The target is an ArnR1-like winged helix-turn-helix domain-containing protein from unclassified Candidatus Bathyarchaeota.

Target sequence: MNRLLKLYRWRETCVHRNVSESFPSSSEKRSRIRLCLDVLRTISRGVAKPTNIMYRSNLSWGTLMRILDLLTEEGLVEFEIIGKRKIYRITRKGLDTLEYYRKIEEIFMSIE

Starting nanobody, numbered sequentially along the chain: QVQLVESGGGLVQAGGSLRLSCAASGRTDDIYAMGWFRQAPGKEREFVAAIIRSGGRTYYADSVKGRFTISRDNAKNTVYLQMNSLKPEDTAVYYCAAVNRGSARYFEADFYNYWGQGTQVTVSS

Computed backbone of the complex, before any changes:
Amino acid sequence: MNRLLKLYRWRETCVHRNVSESFPSSSEKRSRIRLCLDVLRTISRGVAKPTNIMYRSNLSWGTLMRILDLLTEEGLVEFEIIGKRKIYRITRKGLDTLEYYRKIEEIFMSIE
Amino acid sequence: QVQLVESGGGLVQAGGSLRLSCAASGRTDDIYAMGWFRQAPGKEREFVAAIIRSGGRTYYADSVKGRFTISRDNAKNTVYLQMNSLKPEDTAVYYCAAVNRGSARYFEADFYNYWGQGTQVTVSS
């Protein structure tokens, strides 16, 4: 299985899970993918507490919780419950996902 | 601590139905997911079904899809496994399990922290 195909499926899943009853434009889909990657990147840098992730990502609490649920279901992050707080960490799959997107971005930037 | 108590097991003819219950008590607010595993004599424990407490998403082993339904009663901290169209190969001890962590590893027994004592399900041919 090509890791680029997994990246494409992850991108489609994140967009579709964020879709309301309406059909979003392609610009809205790109924004949602960007938000999911930003959250994932924030966690990869060691930001584990949801309130800190929210501030670093400049997201509403509701939007952040939806993104964190999607990332958990896709196996990109994990959390433990300590007290009543969820503490997040990135998985190997999450790190691989970020690296594939980084490589793709570098290729297209160097061409353009 | 979380305690899990299963009930509803028994003897049933092939093609029949049973409903298993798993009541959770103790520090149940921390539970992220609950599930069912089963173990037949001489076999390894295998995943059957799981439900995420938040949002209610459900997952099933391929061998039980379309026949078993996992569900939750919010008021009672109880998870159910409705088992329809039972087959002799469904004969096993069924275990309820719970976990206070979030991950995509719902199919793995090692993911779960809390276990019930098990309830026997026997499906006669």
């Amino acid at each position: 299985m090509n890791r680029l195909l997994k990246l494409y499926r992850w991108r489609e899943t994140c967009v579709h899970r964020n879709v309301s009853e309406s059909f979003p434009s392609s610009s809205e889909k790109r924004s949602r993918i960007r938000l999911c990657l930003d959250v994932l990147r924030t966690i990869s840098r060691g930001v584990a507490k949801p309130t800190n992730i929210m501030y670093r990502s400049n997201l509403s609490w509701g939007t952040l919780m939806r993104i964190l649920d999607l990332l958990t279901e896709e196996g990109l992050v994990e959390f433990e419950i300590i007290g009543k707080r969820k503490i997040y960490r990135i998985t190997r799959k999450g790190l691989d996902t970020l690296e594939y997107y980084r490589k793709i971005e570098e290729i297209f930037m160097s061409i353009e | 601590q979380v305690q899990l108590v299963e009930s509803g097991g028994g003897l049933v003819q092939a093609g029949g139905s049973l409903r298993l219950s798993c009541a959770a008590s103790g520090r149940t607010d921390d539970i992220y997911a609950m599930g069912w595993f089963r173990q037949a004599p001489g076999k390894e424990r295998e995943f059957v079904a799981a439900i995420i407490r938040s949002g209610g998403r459900t997952y099933y082993a391929d061998s039980v899809k379309g026949r078993f339904t996992i569900s939750r009663d919010n008021a009672k901290n109880t998870v159910y496994l409705q088992m329809n169209s039972l087959k002799p190969e469904d004969t096993a001890v069924y275990y309820c399990a719970a976990v206070n962590r979030g991950s995509a590893r719902y199919f793995e027994a090692d993911f779960y922290n809390y276990w019930g004592q098990g309830t026997q399900v026997t499906v006669s041919s």

All structures and binding outcomes here are computed predictions, not laboratory measurements.

The first candidate combined D30S, Y32N and F111L, and its predicted binding was stronger than that of the starting nanobody. In CDR1, S30 still rested against the target's I81 and N32 against its F79, while CDR3 position 111 had no lasting target contact before or after. Smaller, neutral side chains may suit these hydrophobic partners, but the contacts did not explain the gain or single out a change. This became the current lead.

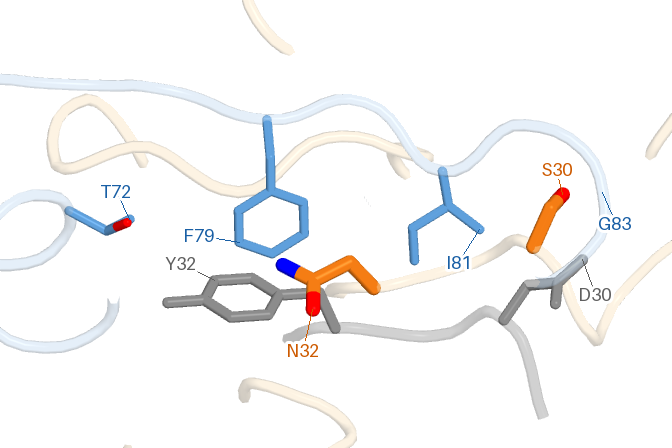
Y32N and D30S near target T72, F79, I81 and G83, with old side chains gray, new ones orange and target residues blue. Dashes in these pictures mark polar contacts in a single prediction; the text follows the consensus of the predictions, so the two can differ.

With N32M, G102F and R105Y, predicted affinity was far lower, and the nanobody could not be placed reliably on the target. In the current lead, N32 touched target F79, G102 in CDR3 formed a backbone-to-backbone hydrogen bond with that residue, and R105 made a salt bridge to target E78. Tyrosine cannot supply that charge, and phenylalanine may crowd the closely paired backbones.

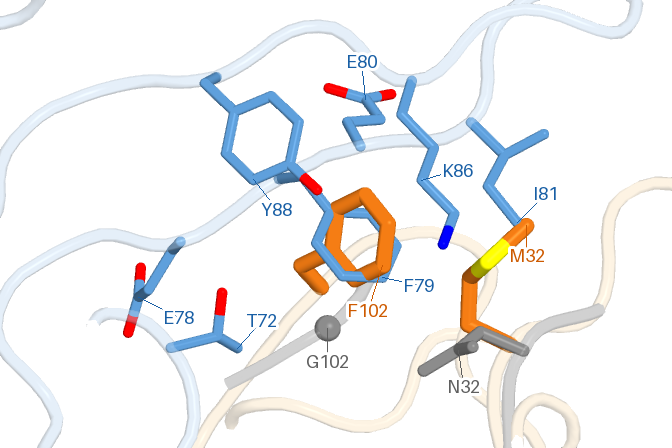
G102F and N32M laid onto the earlier pose, with target T72, E78, F79, E80, I81, K86 and Y88.

A candidate carrying S30L, R57Y and G102R was predicted to bind much more weakly, and its position on the target was uncertain. Beforehand, S30 lay against target I81, R57 in CDR2 only grazed target E73, and G102 bonded to the F79 backbone. Glycine has no side chain to accommodate, so the long arginine was a plausible culprit, though it was not tested alone.

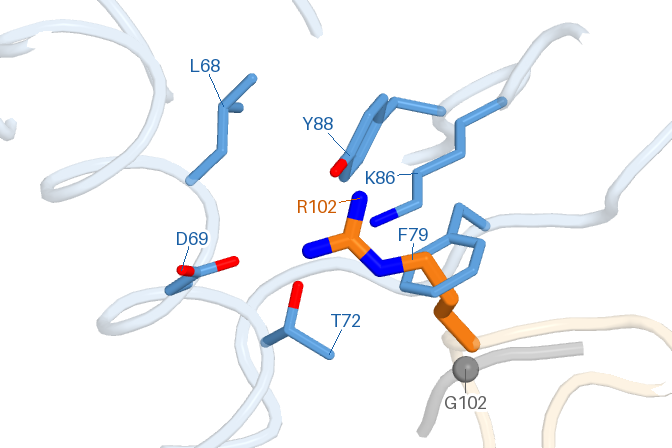
G102R laid onto the earlier pose, with target L68, D69, T72, F79, K86 and Y88.

R53L together with S103A was predicted to strengthen binding. Position 53 in CDR2 made no persistent target contact as either residue. In CDR3, S103 had hydrogen-bonded to target E78, and alanine gave up that bond while staying in contact. Such a bond may be worth little when water can satisfy the same groups, although the gain could equally have come from R53L. Both changes were carried forward.

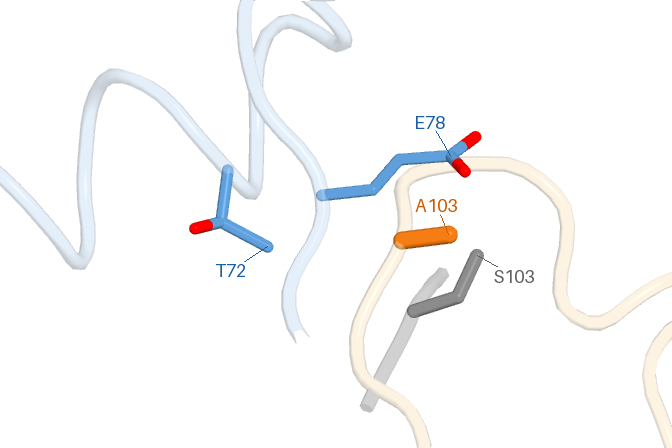
S103A beside target T72 and E78.

V99T alone gave higher predicted affinity. Neither valine nor threonine at this CDR3 position engaged the target steadily, but the binder's N100 now settled against target E80, and its R105 against target E78. Threonine keeps valine's branched shape and adds a hydroxyl, so it may have helped indirectly by adjusting the loop. This candidate became the current lead.

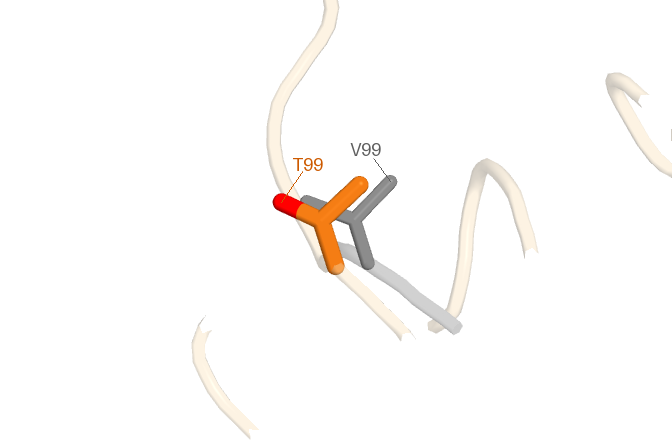
V99T, with no target residue close enough to be drawn.

Predicted binding was far weaker with R57G, R101E and R105H, and no dependable binding orientation emerged. In the current lead, R57 formed a salt bridge with target E73, R101 lay against E80, and R105 paired with E78. Removing all these arginines and putting a negative charge beside E80 probably made the nanobody a poor match for this acidic surface.

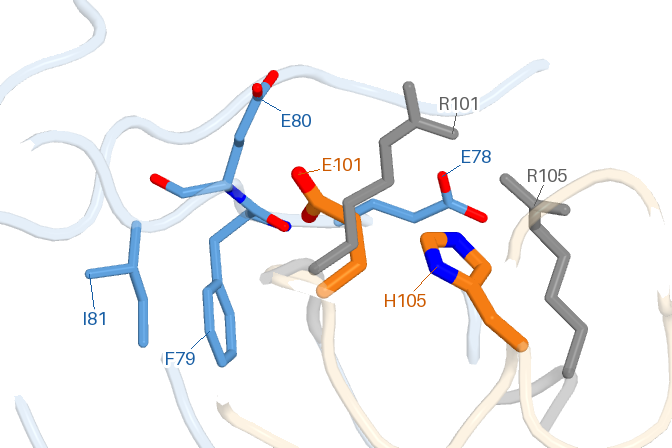
R105H and R101E laid onto the earlier pose, with target E78, F79, E80 and I81.

R101K left predicted affinity about the same. Lysine rested against target E80 as arginine had, suggesting that either long, positive side chain could serve here. The current lead kept R101.

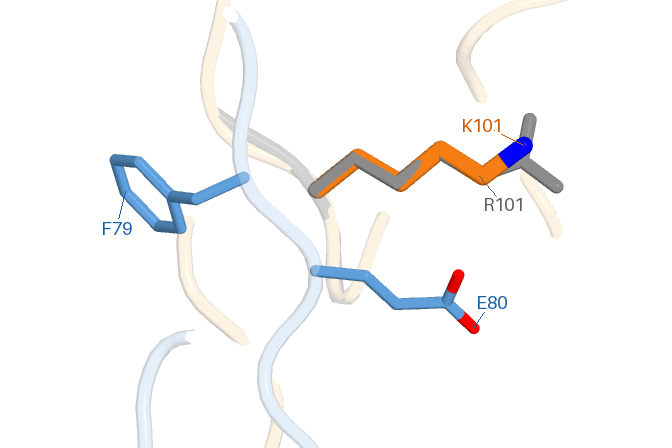
R101K beside target F79 and E80.

Predicted binding was essentially unchanged by R57K. Lysine preserved the salt bridge to target E73, though not arginine's close packing, so that packing seemed to add little. The change was not kept.

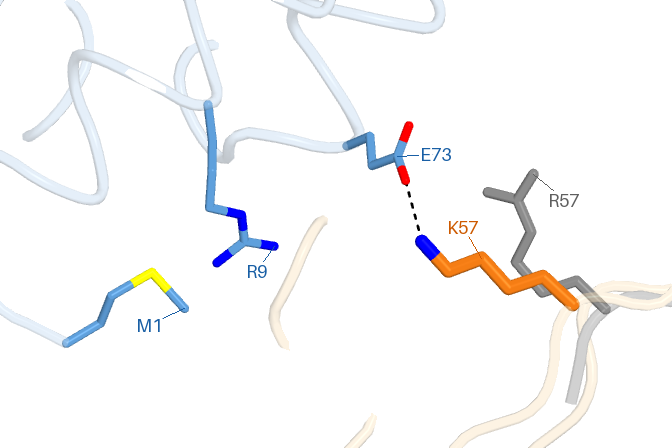
R57K with target M1, R9 and E73.

Y59E, in CDR2, made little difference to predicted affinity and was set aside. Neither residue held a target contact, yet the binder's R57 lost its salt bridge to E73, and R105 lost both its salt bridge and its packing with E78. The contacts did not explain why this cost so little, a warning against treating any one modelled salt bridge as essential.

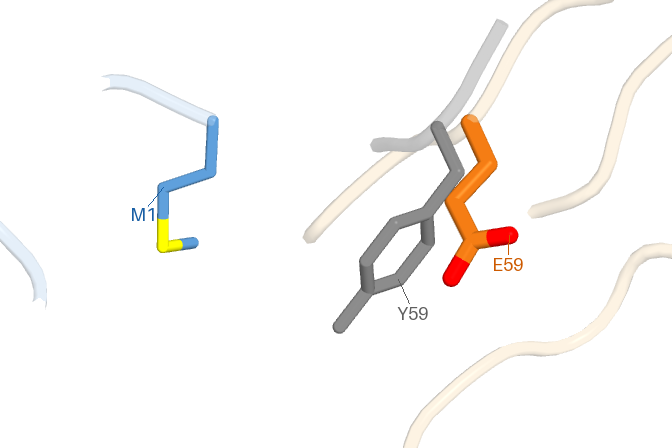
Y59E with target M1.

The A104Q candidate was predicted to bind more weakly. In CDR3, alanine had lightly brushed target T72, E73, E74 and G75, where a helix ends in a loop. Glutamine pressed against E73, while the binder's R105 lost its packing against E78. The longer side chain may have nudged CDR3 out of its preferred position.

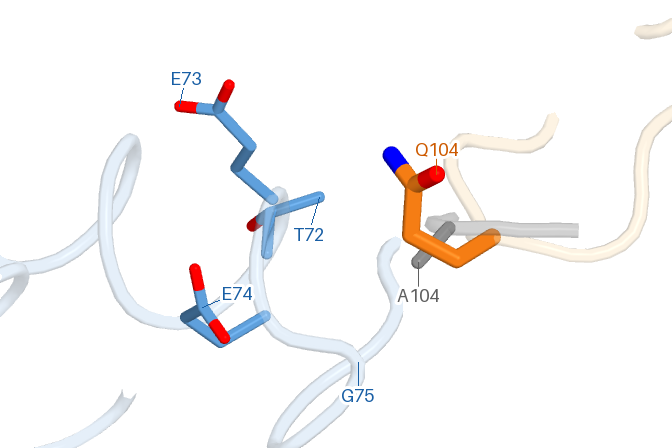
A104Q beside target T72, E73, E74 and G75.

With Y59R, predicted binding stayed level with the current lead. Like tyrosine, arginine found no steady partner on the target, and a new contact between the binder's N32 and target I81 brought no clear benefit. Extra positive charge seemed of little use without an acidic residue to pair with.

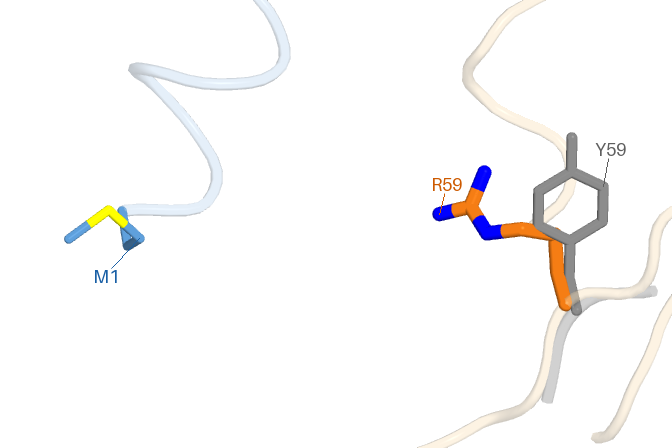
Y59R with target M1.

Y59F was predicted to bind about as tightly as the current lead. Removing the hydroxyl left this position still without a lasting target contact. Its tolerance of acidic, basic and aromatic residues suggested that it lay outside the working interface, and Y59 was retained.

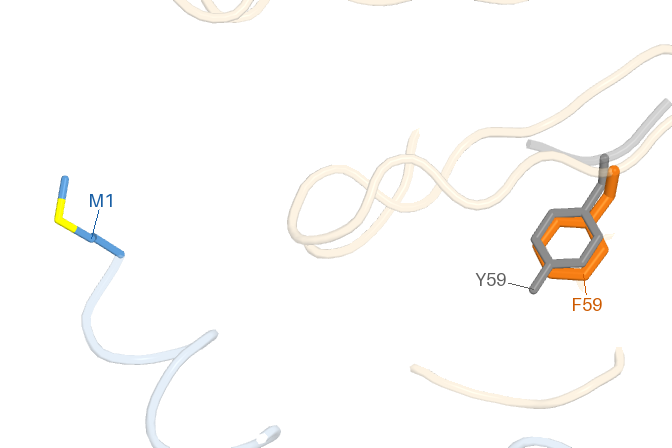
Y59F with target M1.

Combining N32L, Y59M and G102F was predicted to weaken binding greatly, and left the docking arrangement in doubt. N32 and G102 had both met target F79, whereas Y59 had no regular partner. Given the tolerance at 59, suspicion fell on the other changes, especially G102F, since every candidate with a large residue at 102 had lost its well-defined placement.

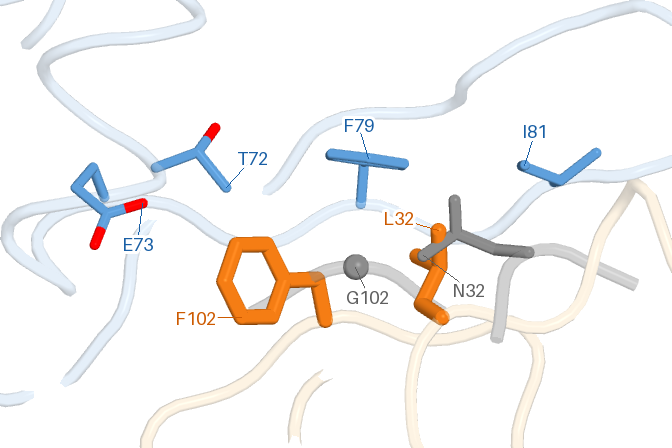
G102F and N32L near target T72, E73, F79 and I81.

Predicted affinity was lower for S30K with R105L. Serine had sat against target I81, but lysine only skimmed I81 and G83. Leucine at 105 drew away from the target, giving up arginine's salt bridge and packing with E78. Both changes loosened contacts, so either could have been responsible.

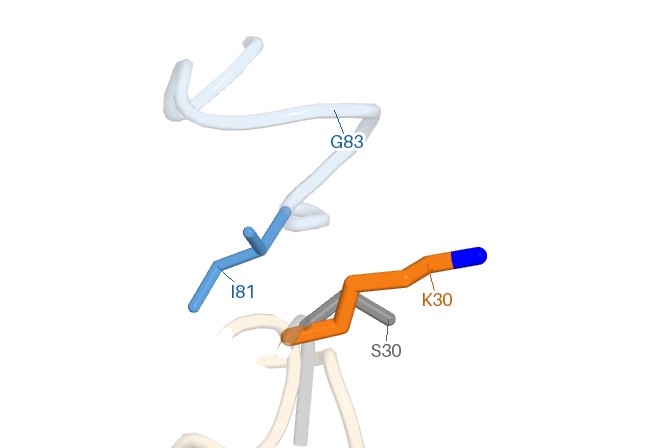
S30K near target I81 and G83.

The candidate with R57N and A104M had weaker predicted binding. The shorter, neutral asparagine lost arginine's salt bridge and packing with target E73. Methionine leaned on target E73 and G75, which alanine had only brushed. As with A104Q, fuller contact here brought no net gain, though the loss at 57 may also have contributed.

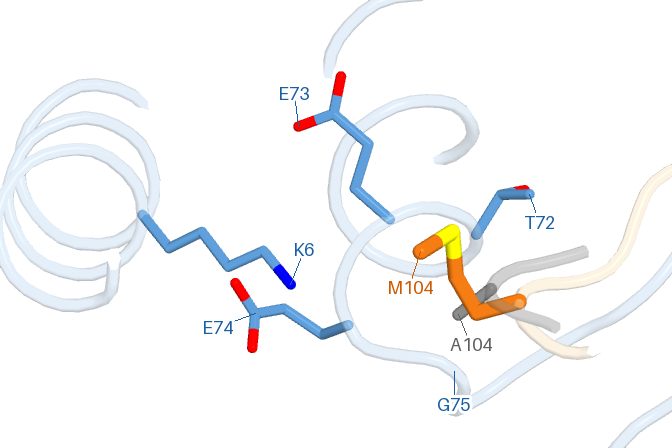
A104M with target K6, T72, E73, E74 and G75.

N32Y, R101H and A104H together gave much lower predicted affinity. Tyrosine extended the contact at 32 from target F79 to I81, H101 remained against E80, and H104 met E73 and hydrogen-bonded to its backbone. Meanwhile, the binder's N100 lost its hydrogen bond and packing with E80. The rings may have displaced the loop, and the mostly neutral histidine at 101 probably complemented E80 less well than arginine.

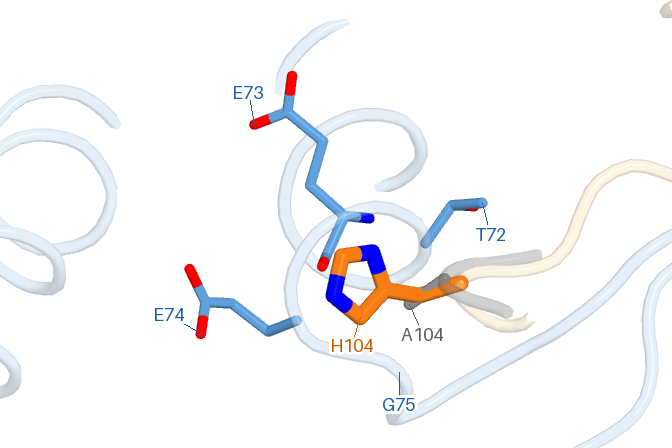
A104H beside target T72, E73, E74 and G75.

Pairing N32Y with A104G was predicted to weaken binding. Tyrosine again covered target F79 and I81, where asparagine had met F79, and glycine replaced alanine's light contacts with a backbone-to-backbone hydrogen bond to target T72. These added contacts did not account for the decline. Glycine may have made the loop too flexible, or tyrosine may have fitted less well.

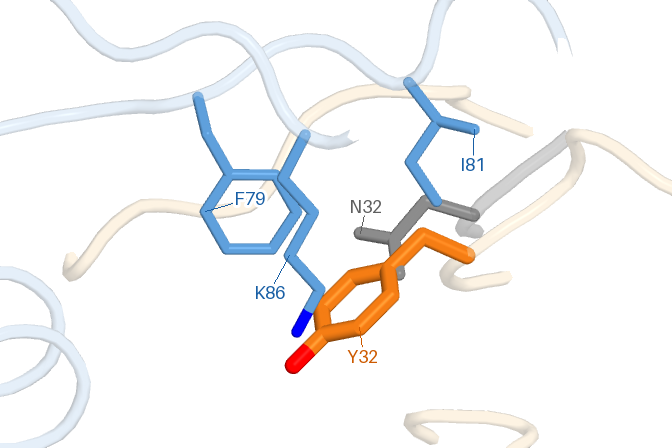
N32Y near target F79, I81 and K86.

The best design overall was the V99T candidate, which carried D30S, Y32N, R53L, V99T, S103A and F111L. It was predicted to bind far more tightly than the starting nanobody, with a confidently modelled interface.

Final sequence: QVQLVESGGGLVQAGGSLRLSCAASGRTDSINAMGWFRQAPGKEREFVAAIILSGGRTYYADSVKGRFTISRDNAKNTVYLQMNSLKPEDTAVYYCAATNRGAARYFEADLYNYWGQGTQVTVSS

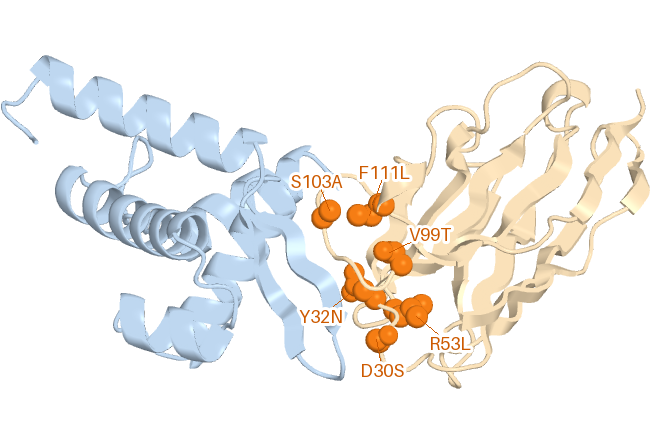
The whole final complex, with the target pale blue, the binder pale orange and side chains that differ from the start shown as orange spheres.

The predictions favor a binder whose CDR3 lies closely along the target strand from E78 to I81. The binder's N100 and G102 pair their backbones with target I81 and F79, and N100 also hydrogen-bonds to E80. Asparagine at 100, which was never varied, and glycine at 102 are therefore the residues to keep. Behind them, threonine is favored over valine at 99, apparently through its effect on the loop.

Around this core, the predictions favor long, positive side chains facing the target's glutamates: arginine or lysine at 57 for E73 and at 101 for E80, and arginine at 105 for E78. Small residues appear to suit the remaining contacts, with S30 against target I81, N32 against F79, A103 against E78 and A104 by the end of the helix. Position 59 offers freedom but no predicted gain.

The changes to avoid are bulk at 102, replacement of A104 with larger residues or perhaps glycine, and wholesale loss of the positive charges. Of these, only A104Q was tested alone, so the rest are inferences from combined changes. Across the candidates, preserving the fit of CDR3 appeared to matter more for predicted binding than adding contacts with bigger side chains.